# Tuning a nanobody against ParE, mutation by mutation

The target is plasmid stabilization system protein ParE from Alphaproteobacteria: MLPVRLSPRTLADRDRLFAFLVEMSPQVADRAMAVLQDALGDIGKFPRLGRPGPPGYRRLVVRFGQGGYEVRYRIVPDAVLVTRIFHTREDR

The starting nanobody, numbered sequentially rather than by an antibody scheme: QVQLVESGGGLVQAGDSLRLSCAASGRTSSRLIDGWFRQALGKEREFVAVIRWSDGSTYYTDSVKGRFTISRDNAKNTVYLQMNSLKPEDTAVYYCARGFPLLISEIASASSFSYWGQGTQVTVSS

Predicted complex (target, then binder):
Amino acid sequence: MLPVRLSPRTLADRDRLFAFLVEMSPQVADRAMAVLQDALGDIGKFPRLGRPGPPGYRRLVVRFGQGGYEVRYRIVPDAVLVTRIFHTREDR
Amino acid sequence: QVQLVESGGGLVQAGDSLRLSCAASGRTSSRLIDGWFRQALGKEREFVAVIRWSDGSTYYTDSVKGRFTISRDNAKNTVYLQMNSLKPEDTAVYYCARGFPLLISEIASASSFSYWGQGTQVTVSS
């Protein structure tokens, strides 16, 4: 089990995503936060859970409603470093 | 967008009480946290207190336990810090903060907070 750390860019992603969600529906924001918290816990327990993406990175897709989130991360010697979190429609 | 506005700061004597208020705008969720931090001149910003909206649980830094109480009024979207038995070492700019933590174990860390007020000065003279 590795500690999970969030990059500065991931903190900004969190703030952007949840500002949007809270404005739409506080109940939706609550559920989205819960599934993301669980997903970050899971990659700390199972760092290879996400599939390989670009060289050196992994991605975990977290299903939520009609879409979801993509958590991009790296496994480093002493941690799982989350580098980005996207809503899946942001890549379109 | 969430805006946080502190009020209630001022100059008081040691032993006095003050109540700080933090009026928040915007919608809320049951998973958010509200907290207070303070920064004394020449020092790093330090954690003071946090409250979870989900269950009302609270955490305090050791130097304020038993003297300070964080609370909230959900109807007014307002968070309070009741400061009793104030000491000169409590002198600082006090900031309220609101967060949506993704790492639930780190609620006392500044990185867990997304929105910050501009601060209110509390000065405690001897």
């Amino acid at each position: 089990m590795l500690p999970v750390r969030l990059s500065p860019r991931t903190l900004a992603d969190r703030d952007r995503l949840f500002a949007f969600l809270v404005e739409m529906s506080p109940q939706v924001a609550d559920r989205a936060m819960a599934v993301l918290q669980d997903a970050l816990g899971d990659i700390g327990k199972f760092p290879r859970l996400g599939r390989p993406g670009p060289p050196g990175y992994r991605r975990l897709v977290v299903r939520f409603g009609q879409g979801g989130y993509e958590v991009r991360y790296r496994i480093v010697p002493d941690a799982v470093l989350v580098t980005r979190i996207f809503h899946t429609r942001e890549d379109r | 967008q969430v805006q946080l506005v502190e009020s209630g700061g001022g100059l008081v004597q040691a032993g006095d009480s003050l109540r700080l208020s933090c009026a928040a705008s915007g919608r809320t969720s049951s998973r958010l946290i509200d907290g207070w931090f303070r920064q004394a001149l020449g020092k790093e910003r330090e954690f003071v207190a946090v409250i979870r909206w989900s269950d009302g649980s609270t955490y305090y830094t050791d130097s304020v336990k038993g003297r300070f109480t964080i609370s909230r009024d959900n109807a007014k979207n307002t968070v309070y810090l009741q400061m009793n038995s104030l000491k000169p070492e409590d002198t600082a700019v006090y900031y309220c903060a609101r967060g949506f933590p993704l790492l639930i174990s780190e609620i006392a860390s500044a990185s867990s907070f997304s929105y910050w007020g501009q601060g209110t000065q509390v000065t405690v003279s001897s």

All structures and binding effects here are computed predictions, not measurements.

## 1. Position 31

For arginine 31 to methionine in the binder's CDR1 loop, the predicted verdict is improved binding. Arg31 lies against the target's Asp30, Met33 and Ala34 and hydrogen-bonds to its Gln37. Methionine keeps the first two contacts and a backbone hydrogen bond to Asp30, while binder Ile104 now meets Gln37. An uncharged, flexible chain may suit the greasy Met33 better. This mutant becomes the running best.

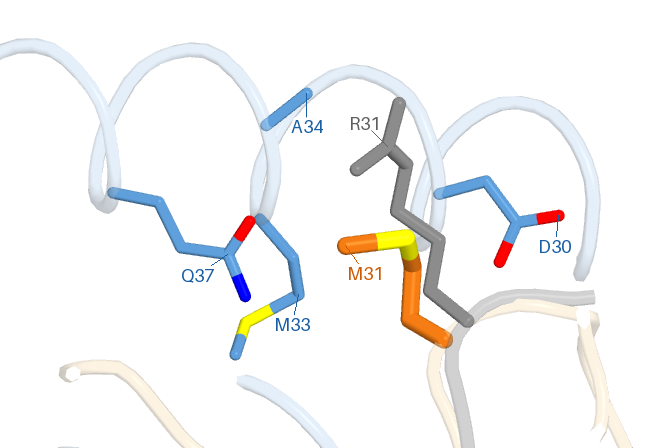
Arginine 31 (gray) to methionine (orange), with target Asp30, Met33, Ala34 and Gln37 in blue. The close-ups each come from a single predicted structure, whose polar contacts are dashed; a bond that most other predictions lack is treated as absent in the text.

## 2. Positions 30, 102 and 111

The binder with serine 30 to tyrosine, leucine 102 to phenylalanine and serine 111 to phenylalanine is predicted to fall far short of the running best. Leu102, in CDR3, normally nestles among target Leu6, Arg14, Met33, Leu36 and Leu40. A rigid ring might crowd that pocket, but the mutant cannot be placed reliably, so the cause stays open.

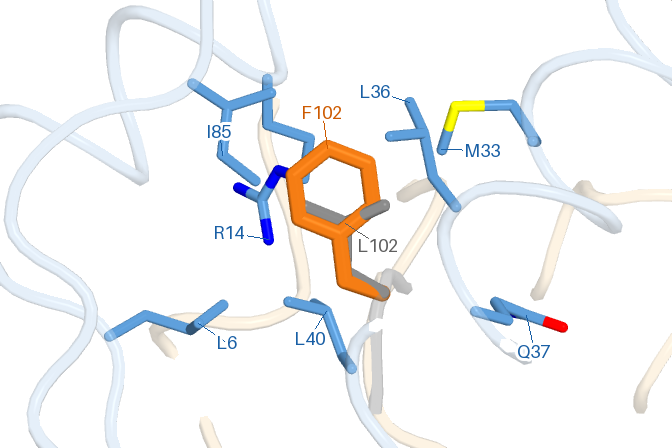
Leucine 102 to phenylalanine, among target Leu6, Arg14, Met33, Leu36 and Leu40.

## 3. Positions 30, 101 and 102

With serine 30 to alanine, proline 101 to asparagine and leucine 102 to methionine, the modelled interaction is severely undermined. No trustworthy binding arrangement emerges. In the running best, Pro101's backbone hydrogen-bonds to target Gln37. Losing proline's stiffness could loosen CDR3, though either accompanying mutation could also be responsible.

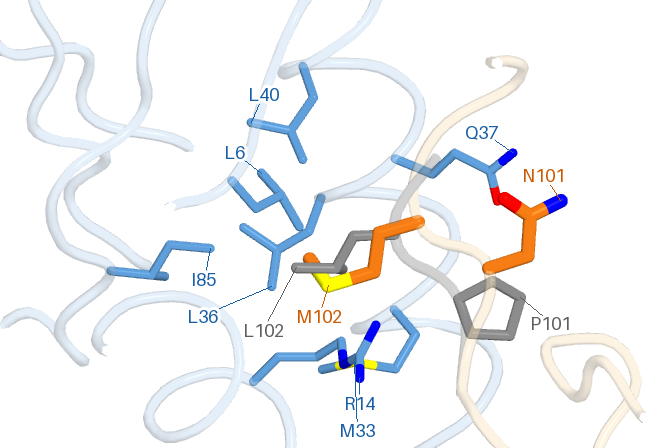
Leucine 102 to methionine and proline 101 to asparagine, near target Met33, Gln37 and Leu40.

## 4. Position 100

Swapped into the running best, phenylalanine 100 to methionine leaves predicted binding about the same. The CDR3 ring rests on target Phe18; methionine keeps that contact and reaches target Met33, while binder Arg27 slips off target Pro26. A hydrophobic chain apparently serves here without being aromatic. Phe100 stays.

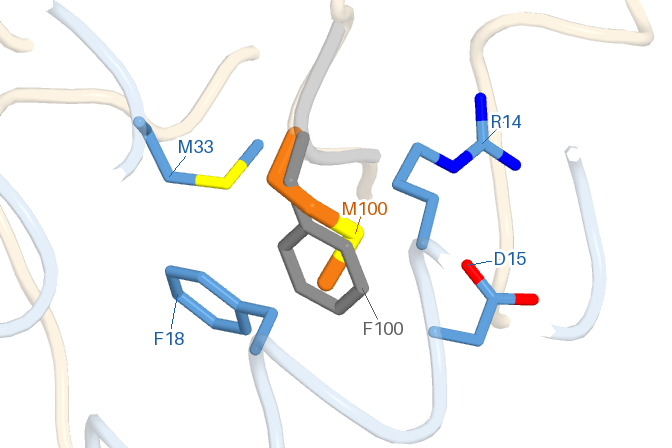
Phenylalanine 100 to methionine, beside target Arg14, Asp15, Phe18 and Met33.

## 5. Position 31

The computed verdict on methionine 31 to histidine is weaker binding. Histidine preserves the contacts with target Asp30 and Met33 and adds Ala34, but binder Arg27 loses its hydrogen bond to the backbone of target Glu23. That loss, or a polar ring's poorer match to Met33, may outweigh the extra contact. Met31 stays.

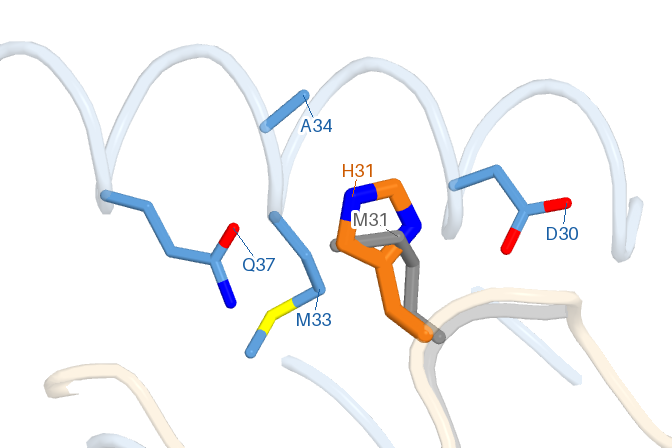
Methionine 31 to histidine, beside target Asp30, Met33, Ala34 and Gln37.

## 6. Positions 30, 31 and 102

A binder carrying serine 30 to asparagine, methionine 31 to tyrosine and leucine 102 to asparagine is expected to underperform the running best by a wide margin. Its placement is too uncertain to reveal new contacts. Burying a polar amide among the target's leucines would plausibly be costly, but the CDR1 mutations beside target Asp30 may contribute.

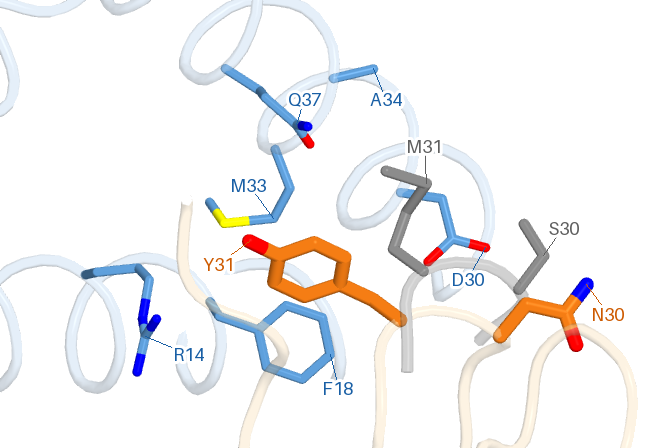
Methionine 31 to tyrosine and serine 30 to asparagine, near target Asp30, Met33 and Ala34.

## 7. Positions 104, 112 and 114

Isoleucine 104 to leucine, serine 112 to asparagine and serine 114 to asparagine together greatly weaken the predicted interaction. In CDR3, Leu104 still touches target Gln37 and Asn112 still only grazes target Arg14. Ser114 hydrogen-bonds to target Arg14 and Asp15, whereas Asn114 holds only Asp15. CDR1 also loses contacts with target Glu23 and Pro26, so the cost may be spread across the interface.

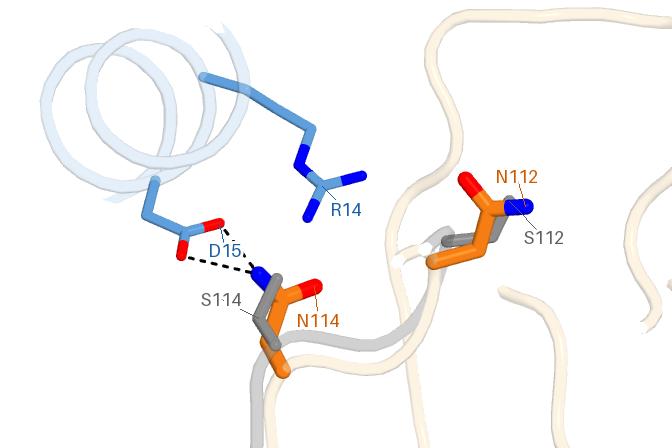
Serines 114 and 112 to asparagine, beside target Arg14 and Asp15.

## 8. Position 30

Introduced alone, serine 30 to tyrosine makes little difference to predicted binding. The backbone hydrogen bond to target Asp30 survives, and the ring leans on that residue in place of serine's side-chain bond. Ser30 stays, but this tolerance suggests that mutant 2 owes its decline to its CDR3 mutations or to the combination.

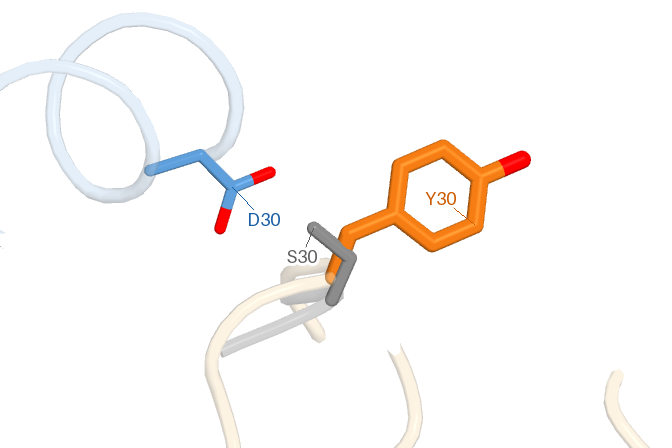
Serine 30 to tyrosine, beside target Asp30.

## 9. Positions 30, 111 and 112

For serine 30 to glycine, serine 111 to glutamate and serine 112 to arginine, the predicted verdict is much worse binding. Binder Ser111 ordinarily holds target Arg14 through a backbone hydrogen bond, with Ser112 close by. Glutamate could attract Arg14 and the new arginine could repel it, but without a dependable structure the explanation is unknown.

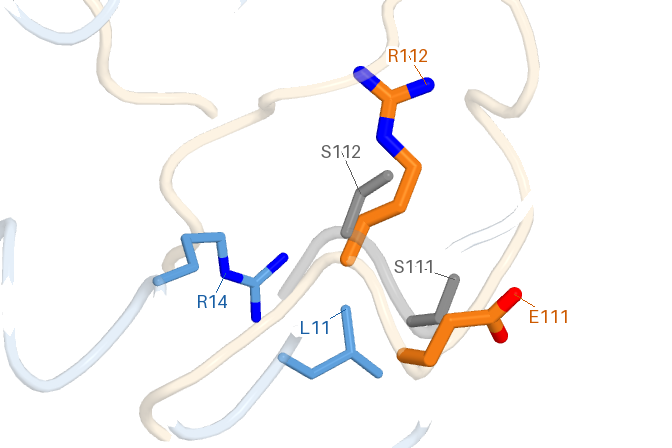
Serine 111 to glutamate and serine 112 to arginine, near target Leu11 and Arg14.

## 10. Position 114

The binder with serine 114 to threonine roughly matches the running best in computed binding. Threonine retains a hydroxyl and the hydrogen bond to target Asp15, trading the bond to target Arg14 for packing against Asp15. Either small alcohol seems adequate, and Ser114 stays.

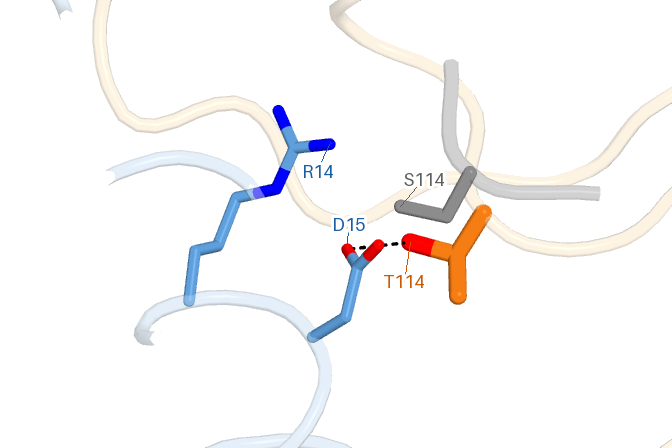
Serine 114 to threonine, beside target Arg14 and Asp15.

## 11. Positions 31, 33 and 113

With methionine 31 to leucine, isoleucine 33 to leucine and phenylalanine 113 to alanine, the modelled interaction suffers badly. Binder Leu31 still touches target Asp30 and Met33 but lacks the backbone hydrogen bond. Binder positions 33 and 113 have little target contact before or after.

Contacts with target Pro26, Leu36 and Gln37 are also lost, and a new salt bridge from binder Glu106 to target Arg14 evidently cannot compensate. The loops may have shifted, though no single mutation can be blamed.

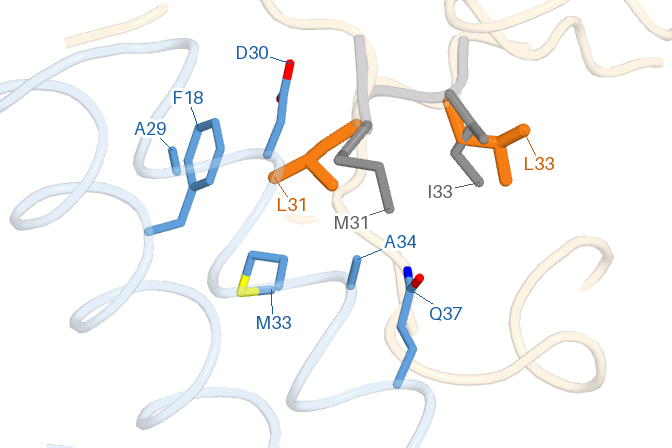
Methionine 31 and isoleucine 33 to leucine, with target Phe18, Asp30, Met33 and Gln37.

## 12. Position 102

Placed in the running best, leucine 102 to threonine sharply impairs predicted binding. No convincing bound structure remains. Threonine is shorter and more polar, so it probably cannot fill the hollow lined by target Leu6, Met33, Leu36 and Leu40. This makes the loss of Leu102 a plausible contributor in mutants 2, 3 and 6.

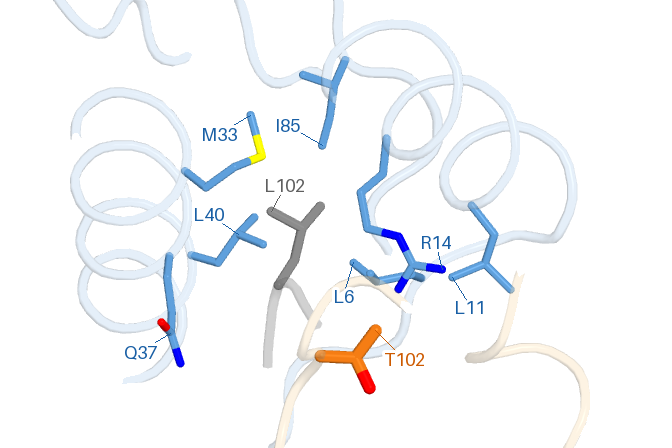
Leucine 102 to threonine, among target Leu6, Arg14, Met33 and Leu40.

## 13. Position 29

The computed verdict on serine 29 to alanine is stronger binding. This CDR1 position gives up a hydrogen bond to target Asp30 but stays against target Pro26. Binder Met31 gains contact with the target's Ala29, and binder Phe100 with its Arg14. A methyl group may suit proline's nonpolar ring, and a hydrogen bond that competes with water can be worth little. Alanine joins Met31 in the running best.

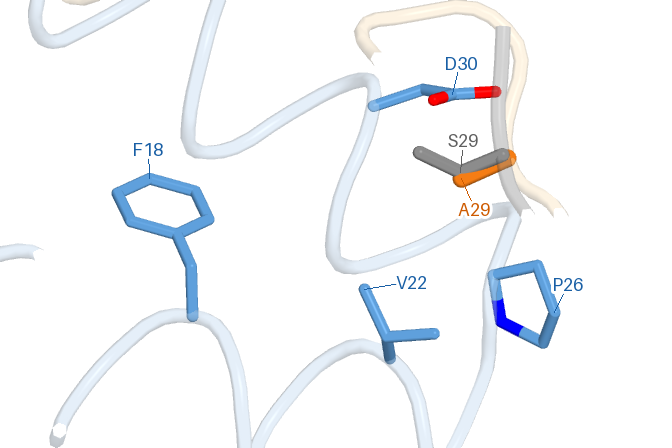
Serine 29 to alanine, near target Phe18, Val22, Pro26 and Asp30.

## 14. Positions 100, 112 and 115

The binder with phenylalanine 100 to tryptophan, serine 112 to tryptophan and tyrosine 115 to valine is predicted to trail far behind the running best. Trp100 keeps contact with target Arg14, Asp15 and Phe18 and adds Met33, while Trp112, like serine, merely brushes Arg14. Position 115 loses its faint touch on target Ala19, and binder Ile104 leaves target Gln37. These modest changes do not explain so large a drop.

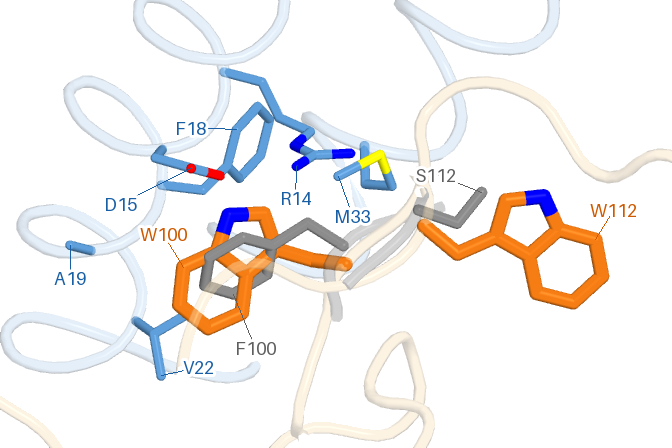
Phenylalanine 100 and serine 112 to tryptophan, near target Arg14, Asp15, Phe18 and Met33.

## 15. Position 106

Mutating glutamate 106 to threonine undermines the predicted interaction. Neither residue holds a lasting target contact from this CDR3 position, so the effect may be indirect. Binder Phe100 trades target Arg14 and Asp15 for Val22 and Met33, binder Leu102 gains target Phe18, and binder Met31 loses target Ala29. Glu106 stays.

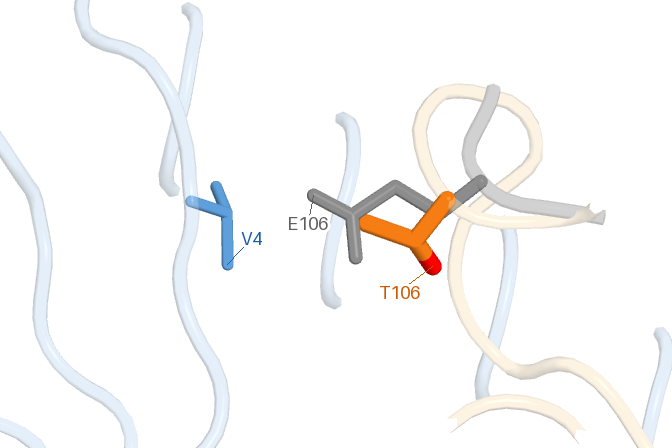
Glutamate 106 to threonine, with target Val4.

## 16. Positions 108, 112 and 113

Swapped into the running best, alanine 108 to glycine, serine 112 to glycine and phenylalanine 113 to alanine boost predicted binding. Before and after, position 108 has no stable target contact, and the other two only skim target Arg14. Binder Glu106 gains a salt bridge to Arg14, while binder Ile104 leaves target Gln37.

Smaller residues may let CDR3 settle differently. The credit belongs to the trio, since Ala113 and the same salt bridge also appear in the much poorer mutant 11. All three mutations are kept.

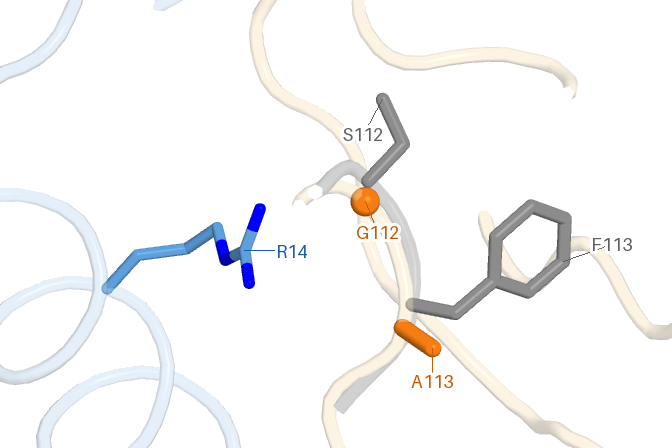
Phenylalanine 113 to alanine and serine 112 to glycine, beside target Arg14.

## What ParE wants from a binder

The overall best design carries Ala29, Met31, Gly108, Gly112 and Ala113. It is predicted to bind far better than the start, with a confidently modelled interface.

Its sequence: QVQLVESGGGLVQAGDSLRLSCAASGRTASMLIDGWFRQALGKEREFVAVIRWSDGSTYYTDSVKGRFTISRDNAKNTVYLQMNSLKPEDTAVYYCARGFPLLISEIGSASGASYWGQGTQVTVSS

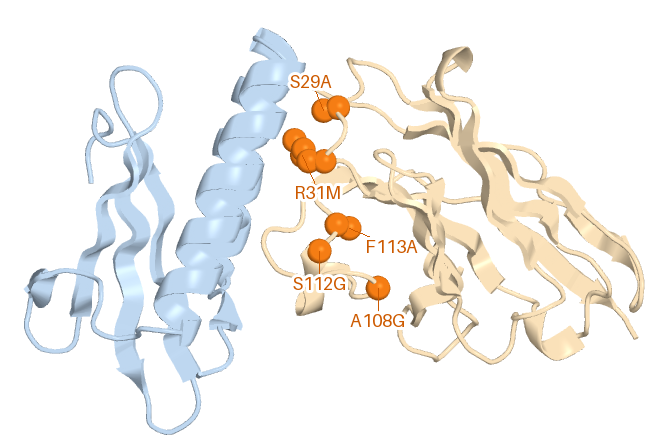
The final complex, with ParE pale blue, the nanobody pale orange and side chains that differ from the start as orange spheres.

The predictions favor a hydrophobic CDR3 core: Leu102 in the target's leucine-rich pocket, the untested Leu103 against target Val4, Leu6 and Leu40, and phenylalanine or methionine at 100 against target Phe18. Around it, they favor Glu106 opposite target Arg14, serine or threonine at 114 for target Asp15, and small residues at 108, 112 and 113 as a set.

In CDR1, they favor alanine at 29 against target Pro26 and methionine at 31 against target Met33, while position 30 accepts serine or tyrosine. Backbone hydrogen bonds link binder positions 30 and 31 to target Asp30, 101 to Gln37 and 111 to Arg14.

The predictions argue against threonine at 102 or 106 and histidine at 31. Every mutant lacking Leu102 or enlarging position 112 also fares much worse, although nearly all of that evidence comes from combined mutations.